Nanobody replacements against a KOW domain-containing protein

The surface covered by this nanobody was a set of strands, bordered by loops and a stretch of helix, on a KOW domain-containing protein from unclassified Dolichocephalovirinae.

The target sequence: MDVPMLKKGDFVKLTSVRAWGGNRGKVMLVRRAQVTSVTKAGFASIDARPSERYQPIANSPDGLYREWTPKTMAGLADSIVTIAPITAEEYAGLPATNEDARAYARRLLQET

The starting nanobody: EVQLVESGGGLVQPGRSLTLSCAASGFTYSNIAMTWYRQAPGKQRELVAFIFVDYTDYADSVKGRFTISRDNAKNSIYLQMNSLRPEDTALYYCAAALPYVILYGDAANYWGQGTQVTVSS

In silico complex, binder last:
């Protein structure tokens, strides 16, 4: 199944997972972003995290991209960040900032 | 509706291995964090292993002995438990967090019923 490559202007859902409170908890947050550029090698950049690049995950049926980490930094990260294409309607309904994403996550947890 | 069904528990001798399975239904594979927890009688439930995409993490007490993995085609996760010790005896739970959820202690959206692992001579 071929998933189209991201292009400038595409809407994406940014999902981040990282350690919280030592090794006992994780924080998983979702927020919206928009692709600002794609390199010749296929690495995407987004407005919400302009200094980071995202590399396509091989064989991802969802078209996920993963935050790229230099080889020299591999294994040092305690987090993972992915982006996935979404519709304009989905984009409009997602939080724009980390603070808003935390508030949204708290509401969803209470509802379940 | 999300459903999680654990299997693979049993009685084993110290030093042996078991593989636990968790079959998930009611959601698509992507963007779901999956976790194994365990709870021994009279103790608090503790996180054992975590997986999201290809990111994995483990409780210090099981690092090097347990491995979490995910098969997206089967919508399942696994816990390979090697070099089992009596202190690994517990009811093991599979848990799932949908996006926008903080996984902290026992804070997950969905839980299985658990599968018992008993390690004794």
């Amino acid at each position: 199944m071929d998933v189209p490559m991201l292009k400038k202007g595409d809407f994406v859902k940014l999902t981040s997972v990282r350690a919280w409170g030592g090794n006992r908890g994780k924080v998983m947050l979702v927020r919206r972003a928009q692709v600002t550029s794609v390199t010749k090698a296929g690495f995407a950049s987004i407005d919400a995290r302009p200094s980071e690049r995202y590399q396509p995950i091989a064989n991802s049926p969802d078209g996920l991209y993963r935050e790229w980490t230099p080889k020299t930094m591999a294994g040092l990260a305690d987090s993972i960040v992915t982006i996935a294409p979404i519709t304009a309607e989905e984009y409009a309904g997602l939080p724009a900032t980390n603070e808003d994403a935390r508030a949204y996550a708290r509401r969803l947890l209470q509802e379940t | 509706e999300v459903q999680l069904v654990e299997s693979g528990g049993g009685l084993v001798q110290p030093g042996r291995s078991l593989t636990l399975s968790c079959a998930a239904s009611g959601f698509t594979y992507s963007n779901i964090a999956m976790t194994w927890y365990r709870q021994a009688p009279g103790k608090q439930r503790e996180l054992v292993a975590f997986i999201f995409v290809d990111y994995t993490d483990y409780a210090d007490s099981v690092k090097g002995r347990f491995t979490i993995s995910r098969d997206n085609a089967k919508n399942s996760i696994y816990l390979q438990m090697n070099s089992l010790r009596p202190e690994d005896t517990a009811l093991y739970y599979c848990a799932a967090a949908l996006p926008y959820v903080i996984l902290y202690g026992d804070a997950a959206n969905y839980w299985g019923q658990g599968t018992q692992v008993t390690v004794s001579s």

Every structure and change in binding came from computer prediction, with nothing measured at the bench. Each trial altered the best nanobody so far, called the reference, and was compared with it. Residues are numbered sequentially along each chain, without an antibody numbering scheme.

We begin in CDR2 with Phe52→Ser. The starting nanobody had no reliable placement on the target, so the phenylalanine had no assignable partners. The variant was predicted to bind more weakly. Its placement was also uncertain, leaving no contacts to explain why.

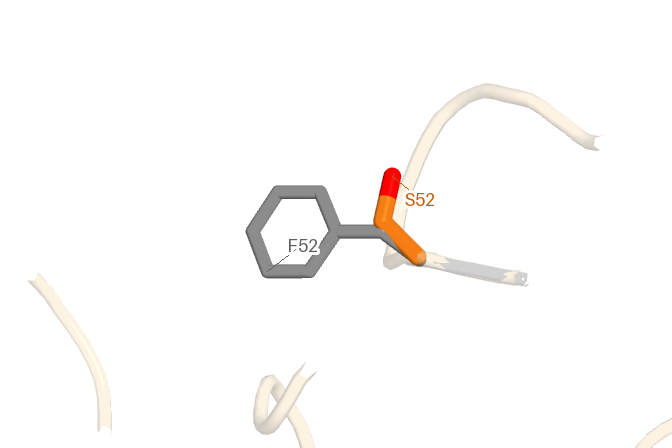
Phe52→Ser, with the old binder laid onto the new pose, the old side chain gray and the new orange; target residues, blue in other close-ups, are too distant to appear. Dashes in these pictures mark polar contacts in a single prediction; the text goes by what most predictions agree on, which may be fewer bonds.

The second trial made Ala33→Leu in CDR1, where the old contacts were equally unknown. Predicted binding stayed about the same. The nanobody still had no settled position, and alanine was kept.

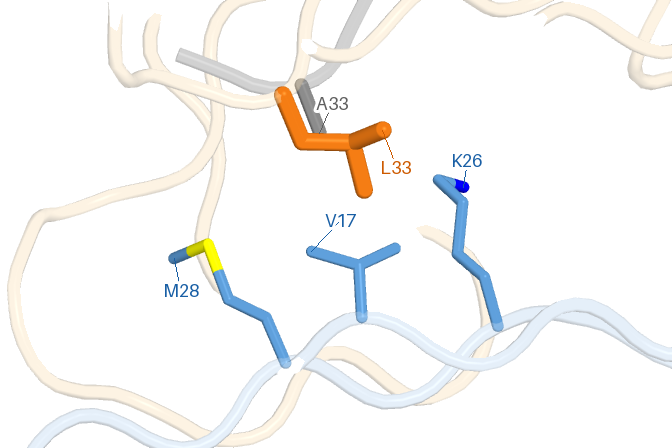
Ala33→Leu, with target Val17, Lys26 and Met28.

Ala33→Lys then replaced the same alanine with a charged side chain. This variant underperformed in silico. Since leucine had been tolerated, charge may have mattered more than size, though no dependable structure supported that inference.

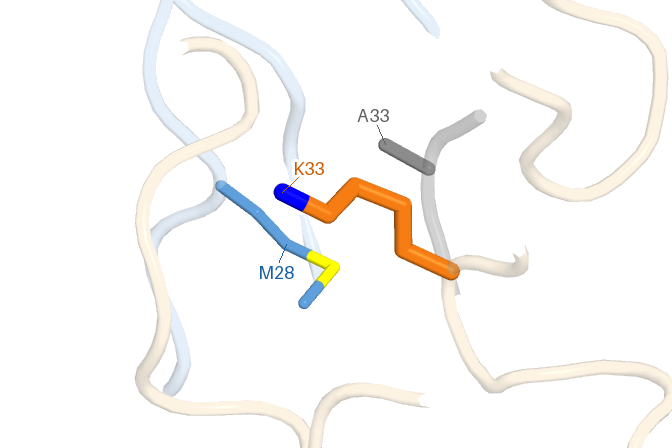
Ala33→Lys, with target Met28.

Back in CDR2, Tyr55→Leu changed another residue whose partners were unknown. It was predicted to stabilize the complex and became the reference. The nanobody now took a well-defined position, with Leu55 against target Val17, Asp78, Ser79 and Ile80. A compact hydrophobic side chain probably fitted beside the valine and isoleucine better than a long phenolic one.

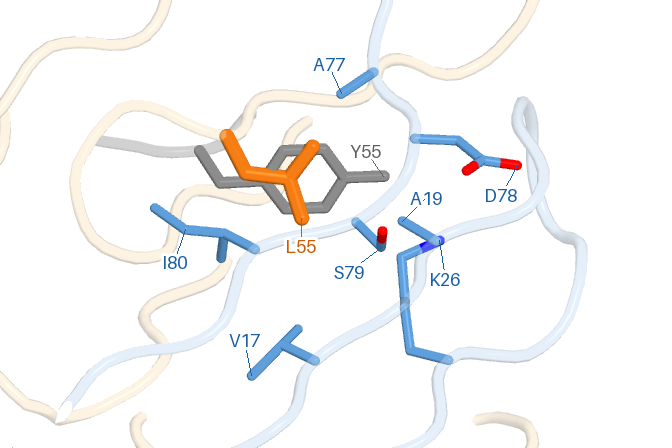
Tyr55→Leu, with target residues including Val17, Asp78, Ser79 and Ile80.

Next came Ser30→Arg in CDR1. The serine had hydrogen-bonded to target Ser60 and Asp62, its backbone also bonding to Asp62. The replacement was expected to hurt badly, and the binding position became uncertain. Arginine can pair with aspartate, but it was probably too long to preserve these close-range bonds.

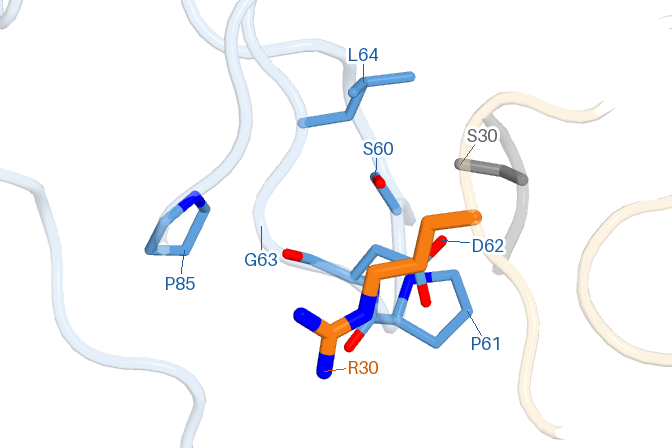
Ser30→Arg laid onto the earlier pose, near target Ser60, Pro61 and Asp62.

In CDR3, Leu103→Trp enlarged a residue that lay against target Lys26 and shared a backbone hydrogen bond with it. The prediction was essentially unchanged, so leucine stayed. Tryptophan rested on target Met28 instead, perhaps trading one interaction for another of similar worth.

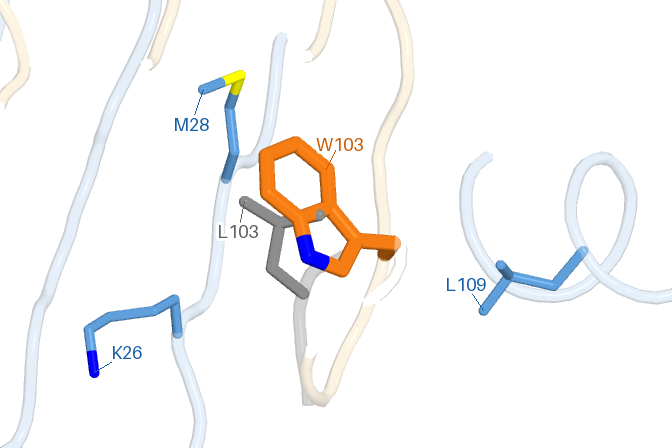
Leu103→Trp, with target Lys26, Met28 and Leu109.

The seventh trial combined Phe52→Met with Tyr100→Phe. Phe52 had touched target Val17, Met28, Ile80 and Thr82, while Tyr100, in CDR3, had met target Val30, Leu94 and Tyr104. Together they were predicted to diminish binding sharply. No trustworthy arrangement remained, and the loss of the ring at 52 could not be separated from the loss of the hydroxyl at 100.

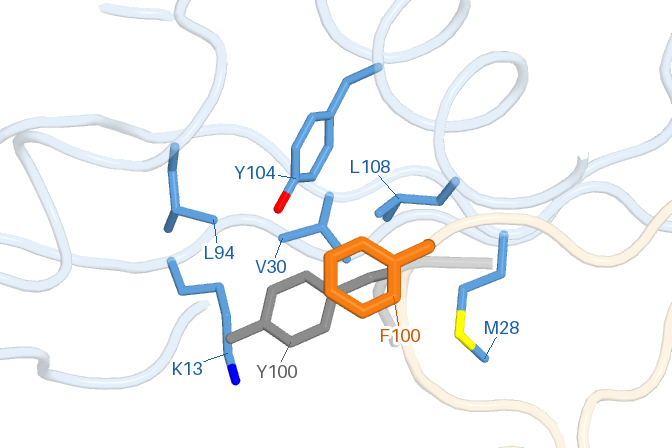
Tyr100→Phe, with target residues including Val30, Leu94 and Tyr104.

Leu55→Asn revisited the leucine lying against target Val17 and Asp78 through Ile80. This nanobody was predicted to bind far more weakly and could no longer be placed reliably. Asparagine is close to leucine in size but polar, so, taken with the tyrosine result, the site appeared to favor both compactness and hydrophobicity.

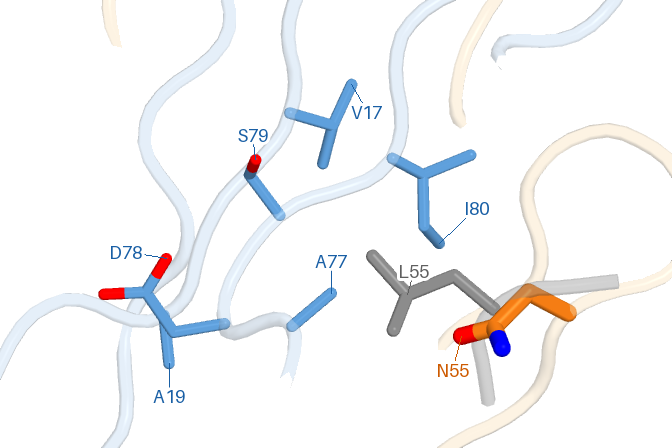
Leu55→Asn, with target residues including Val17, Ser79 and Ile80.

Tyr100→Pro removed the aromatic ring that contacted target Val30, Leu94 and Tyr104. The variant outperformed the reference in silico and took its place. Proline nestled against target Val30 and the helix residues Tyr104 and Leu108. Next door, binder Val101 gained packing and a backbone hydrogen bond with target Met28, although binder Asp57 lost its bond to the backbone of target Gly21. Proline may have held CDR3 in a shape suited to pairing with the target strand.

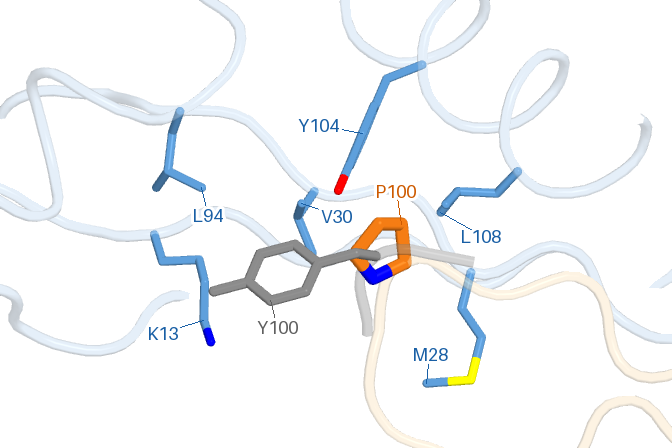
Tyr100→Pro, with target residues including Met28, Val30, Tyr104 and Leu108.

Tyr29→Ala trimmed a CDR1 residue that had no persistent contact with the target. It was predicted to destabilize the complex severely. Alanine made no lasting contact either, but binder Ser30, Ala33 and Val53 lost their respective interactions with target Ser60, Met28 and Ile57. The tyrosine had probably braced the binding loops from within the nanobody.

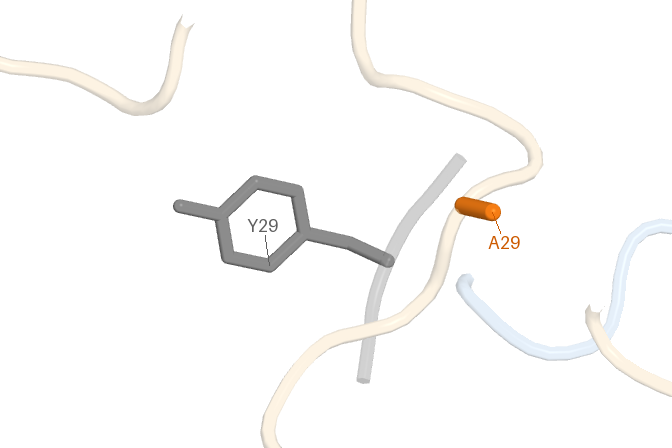
Tyr29→Ala, with the old binder laid onto the new pose and no target residue near enough to draw.

Another trial paired Asn31→Tyr with Phe52→Ile. Asn31, in CDR1, had hydrogen-bonded to target Thr15 and Thr82, bonded through its backbone to Asp62, and touched Leu64. Phe52 had covered target Val17, Met28, Ile80 and Thr82. The pair was expected to hurt. Tyr31 kept target Leu64 but exchanged the old hydrogen bonds for bonding to Lys13, while Ile52 reached only target Val17 and Met28. Binder Ile102 gained contact with target Trp20, but binder Ser30 lost its bond to target Ser60, and binder Asp57 its salt bridge and packing with target Lys26. Either replacement could have been responsible.

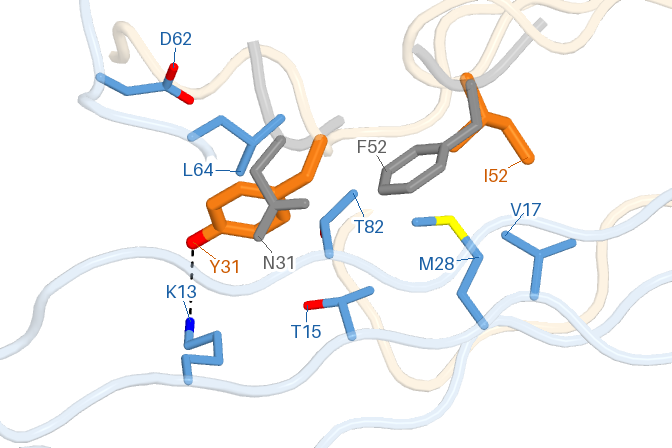
Asn31→Tyr and Phe52→Ile, with target residues including Lys13, Thr15, Val17 and Thr82.

Pro99→Gly changed a CDR3 residue resting on target Thr15 and Met28. Weaker binding was predicted. Glycine only grazed Met28, and binder Ala33 and Val53 came away from target Met28 and Ile57. Removing the ring likely cost both packing surface and loop stiffness.

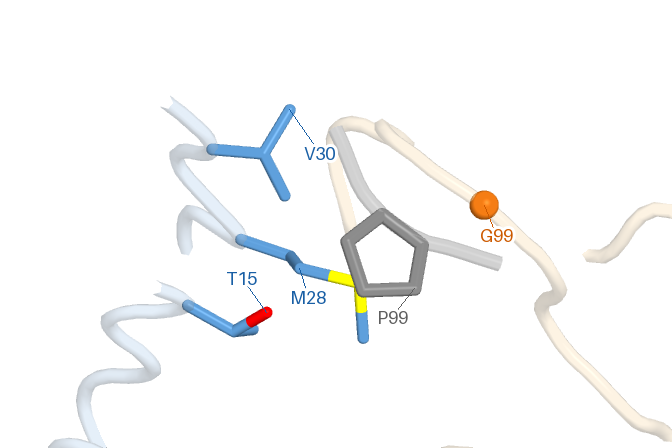
Pro99→Gly, with target Thr15, Met28 and Val30.

Ala33→Arg and Pro100→Trp came together. The alanine had touched target Met28, and the proline target Val30, Tyr104 and Leu108. This design underperformed by a wide margin in silico, with no clear binding position. Either bulky side chain might have crowded the interface, but neither was tested alone.

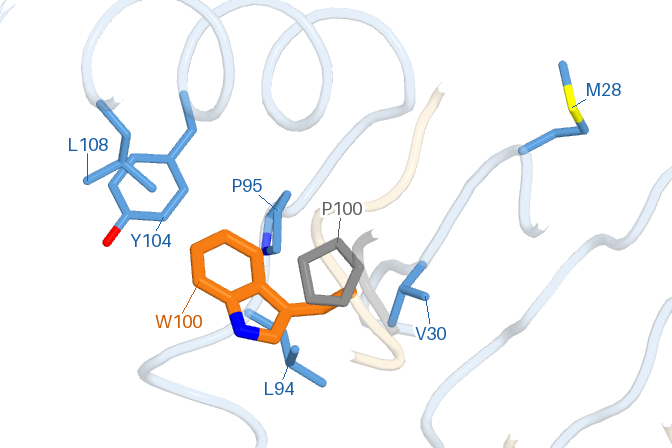
Pro100→Trp, with target residues including Val30, Tyr104 and Leu108.

In CDR2, Val53→Phe replaced a side chain lying against target Ile57 and Ile80. It was predicted to diminish binding. Phenylalanine kept those partners and added target Leu64 and Thr82, but binder Phe52 lost its contact with Thr82, and binder Ser30 its bond to target Ser60. The ring seemed to gain its contacts at its neighbors' expense.

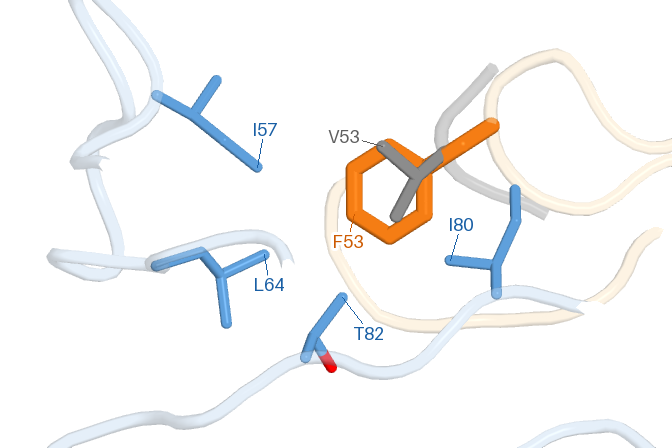
Val53→Phe, with target Ile57, Leu64, Ile80 and Thr82.

Val101→Met lengthened the CDR3 residue that touched target Met28 and paired with its backbone. The replacement was expected to help and was carried forward. Methionine kept the same interactions, while binder Leu47 reached target Asn23 and binder Asp57 bonded to the backbones of target Gly21 and Gly22. The nanobody may have settled differently, as the local contacts did not explain the gain.

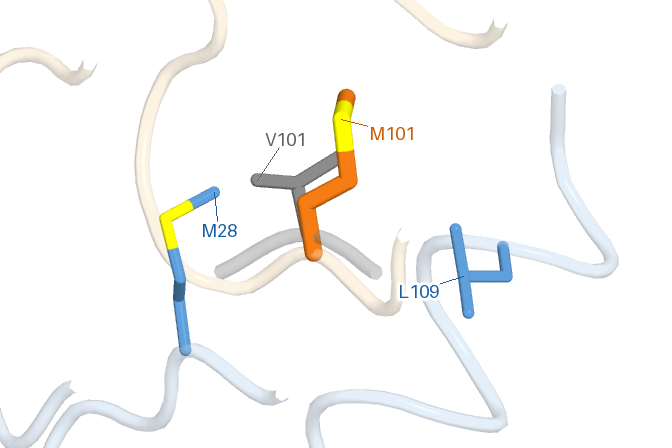
Val101→Met, with target Met28 and Leu109.

Phe52→Tyr was then combined with Ala107→Lys. In this reference, Phe52 touched target Val17, Ile80 and Thr82, while Ala107, in CDR3, had no regular target partner. The pair was predicted to boost binding, and both were kept. Tyrosine preserved the packing and added a hydrogen bond to target Thr82, while Lys107 found no steady partner. Binder Leu47 left target Asn23, and binder Asp60 lost a salt bridge with target Arg24. The new hydrogen bond offered a plausible explanation, but neither replacement was isolated.

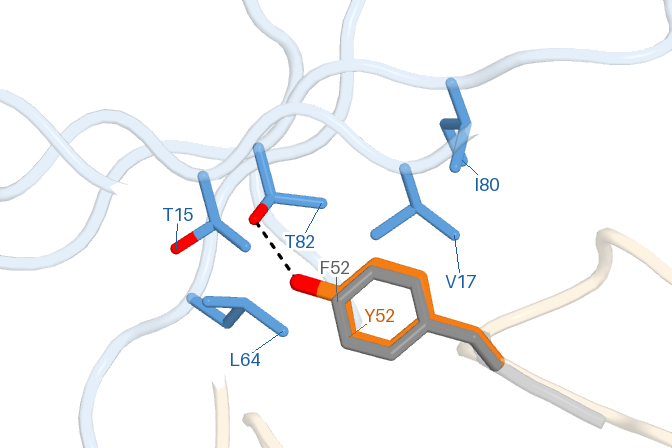
Phe52→Tyr, with target Thr15, Val17, Leu64, Ile80 and Thr82.

That design was the best overall, carrying Phe52→Tyr, Tyr55→Leu, Tyr100→Pro, Val101→Met and Ala107→Lys. It was predicted to bind far more tightly than the start, through a confidently modelled interface.

Its sequence: EVQLVESGGGLVQPGRSLTLSCAASGFTYSNIAMTWYRQAPGKQRELVAFIYVDLTDYADSVKGRFTISRDNAKNSIYLQMNSLRPEDTALYYCAAALPPMILYGDKANYWGQGTQVTVSS

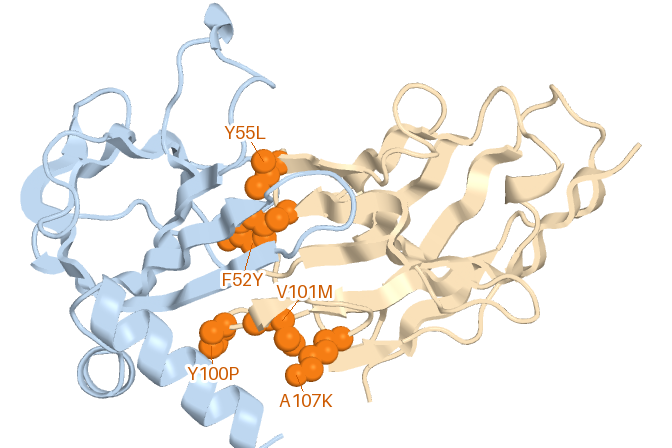
The final complex, with the target pale blue, the binder pale orange and side chains that differ from the start as orange spheres.

So what did this target want? In CDR2, the predictions favored close hydrophobic packing around target Val17 and Ile80: leucine at binder position 55, a modest valine at 53 and probably an aromatic ring at 52, where tyrosine could also bond to target Thr82. Nearby, binder Asp54 and Asp57 formed salt bridges with target Arg66 and Lys26, though neither was varied.

In CDR1, they favored small polar side chains at 30 and probably 31, facing the target loop around Asp62, with Tyr29 as a likely support that also touched Asp62 in the final model. In CDR3, they favored prolines at 99 and 100 and methionine at 101, which finally lay against target Met28 and Leu109. The backbones of binder residues 101 and 103 paired with those of target Met28 and Lys26.

The predictions argued against asparagine or tyrosine at binder position 55, extra bulk at 30 or 53, positive charge at 33, and stripping the rings from 29, 52 or 99. They tended to reward side chains that fitted their own site while leaving their neighbors' contacts intact.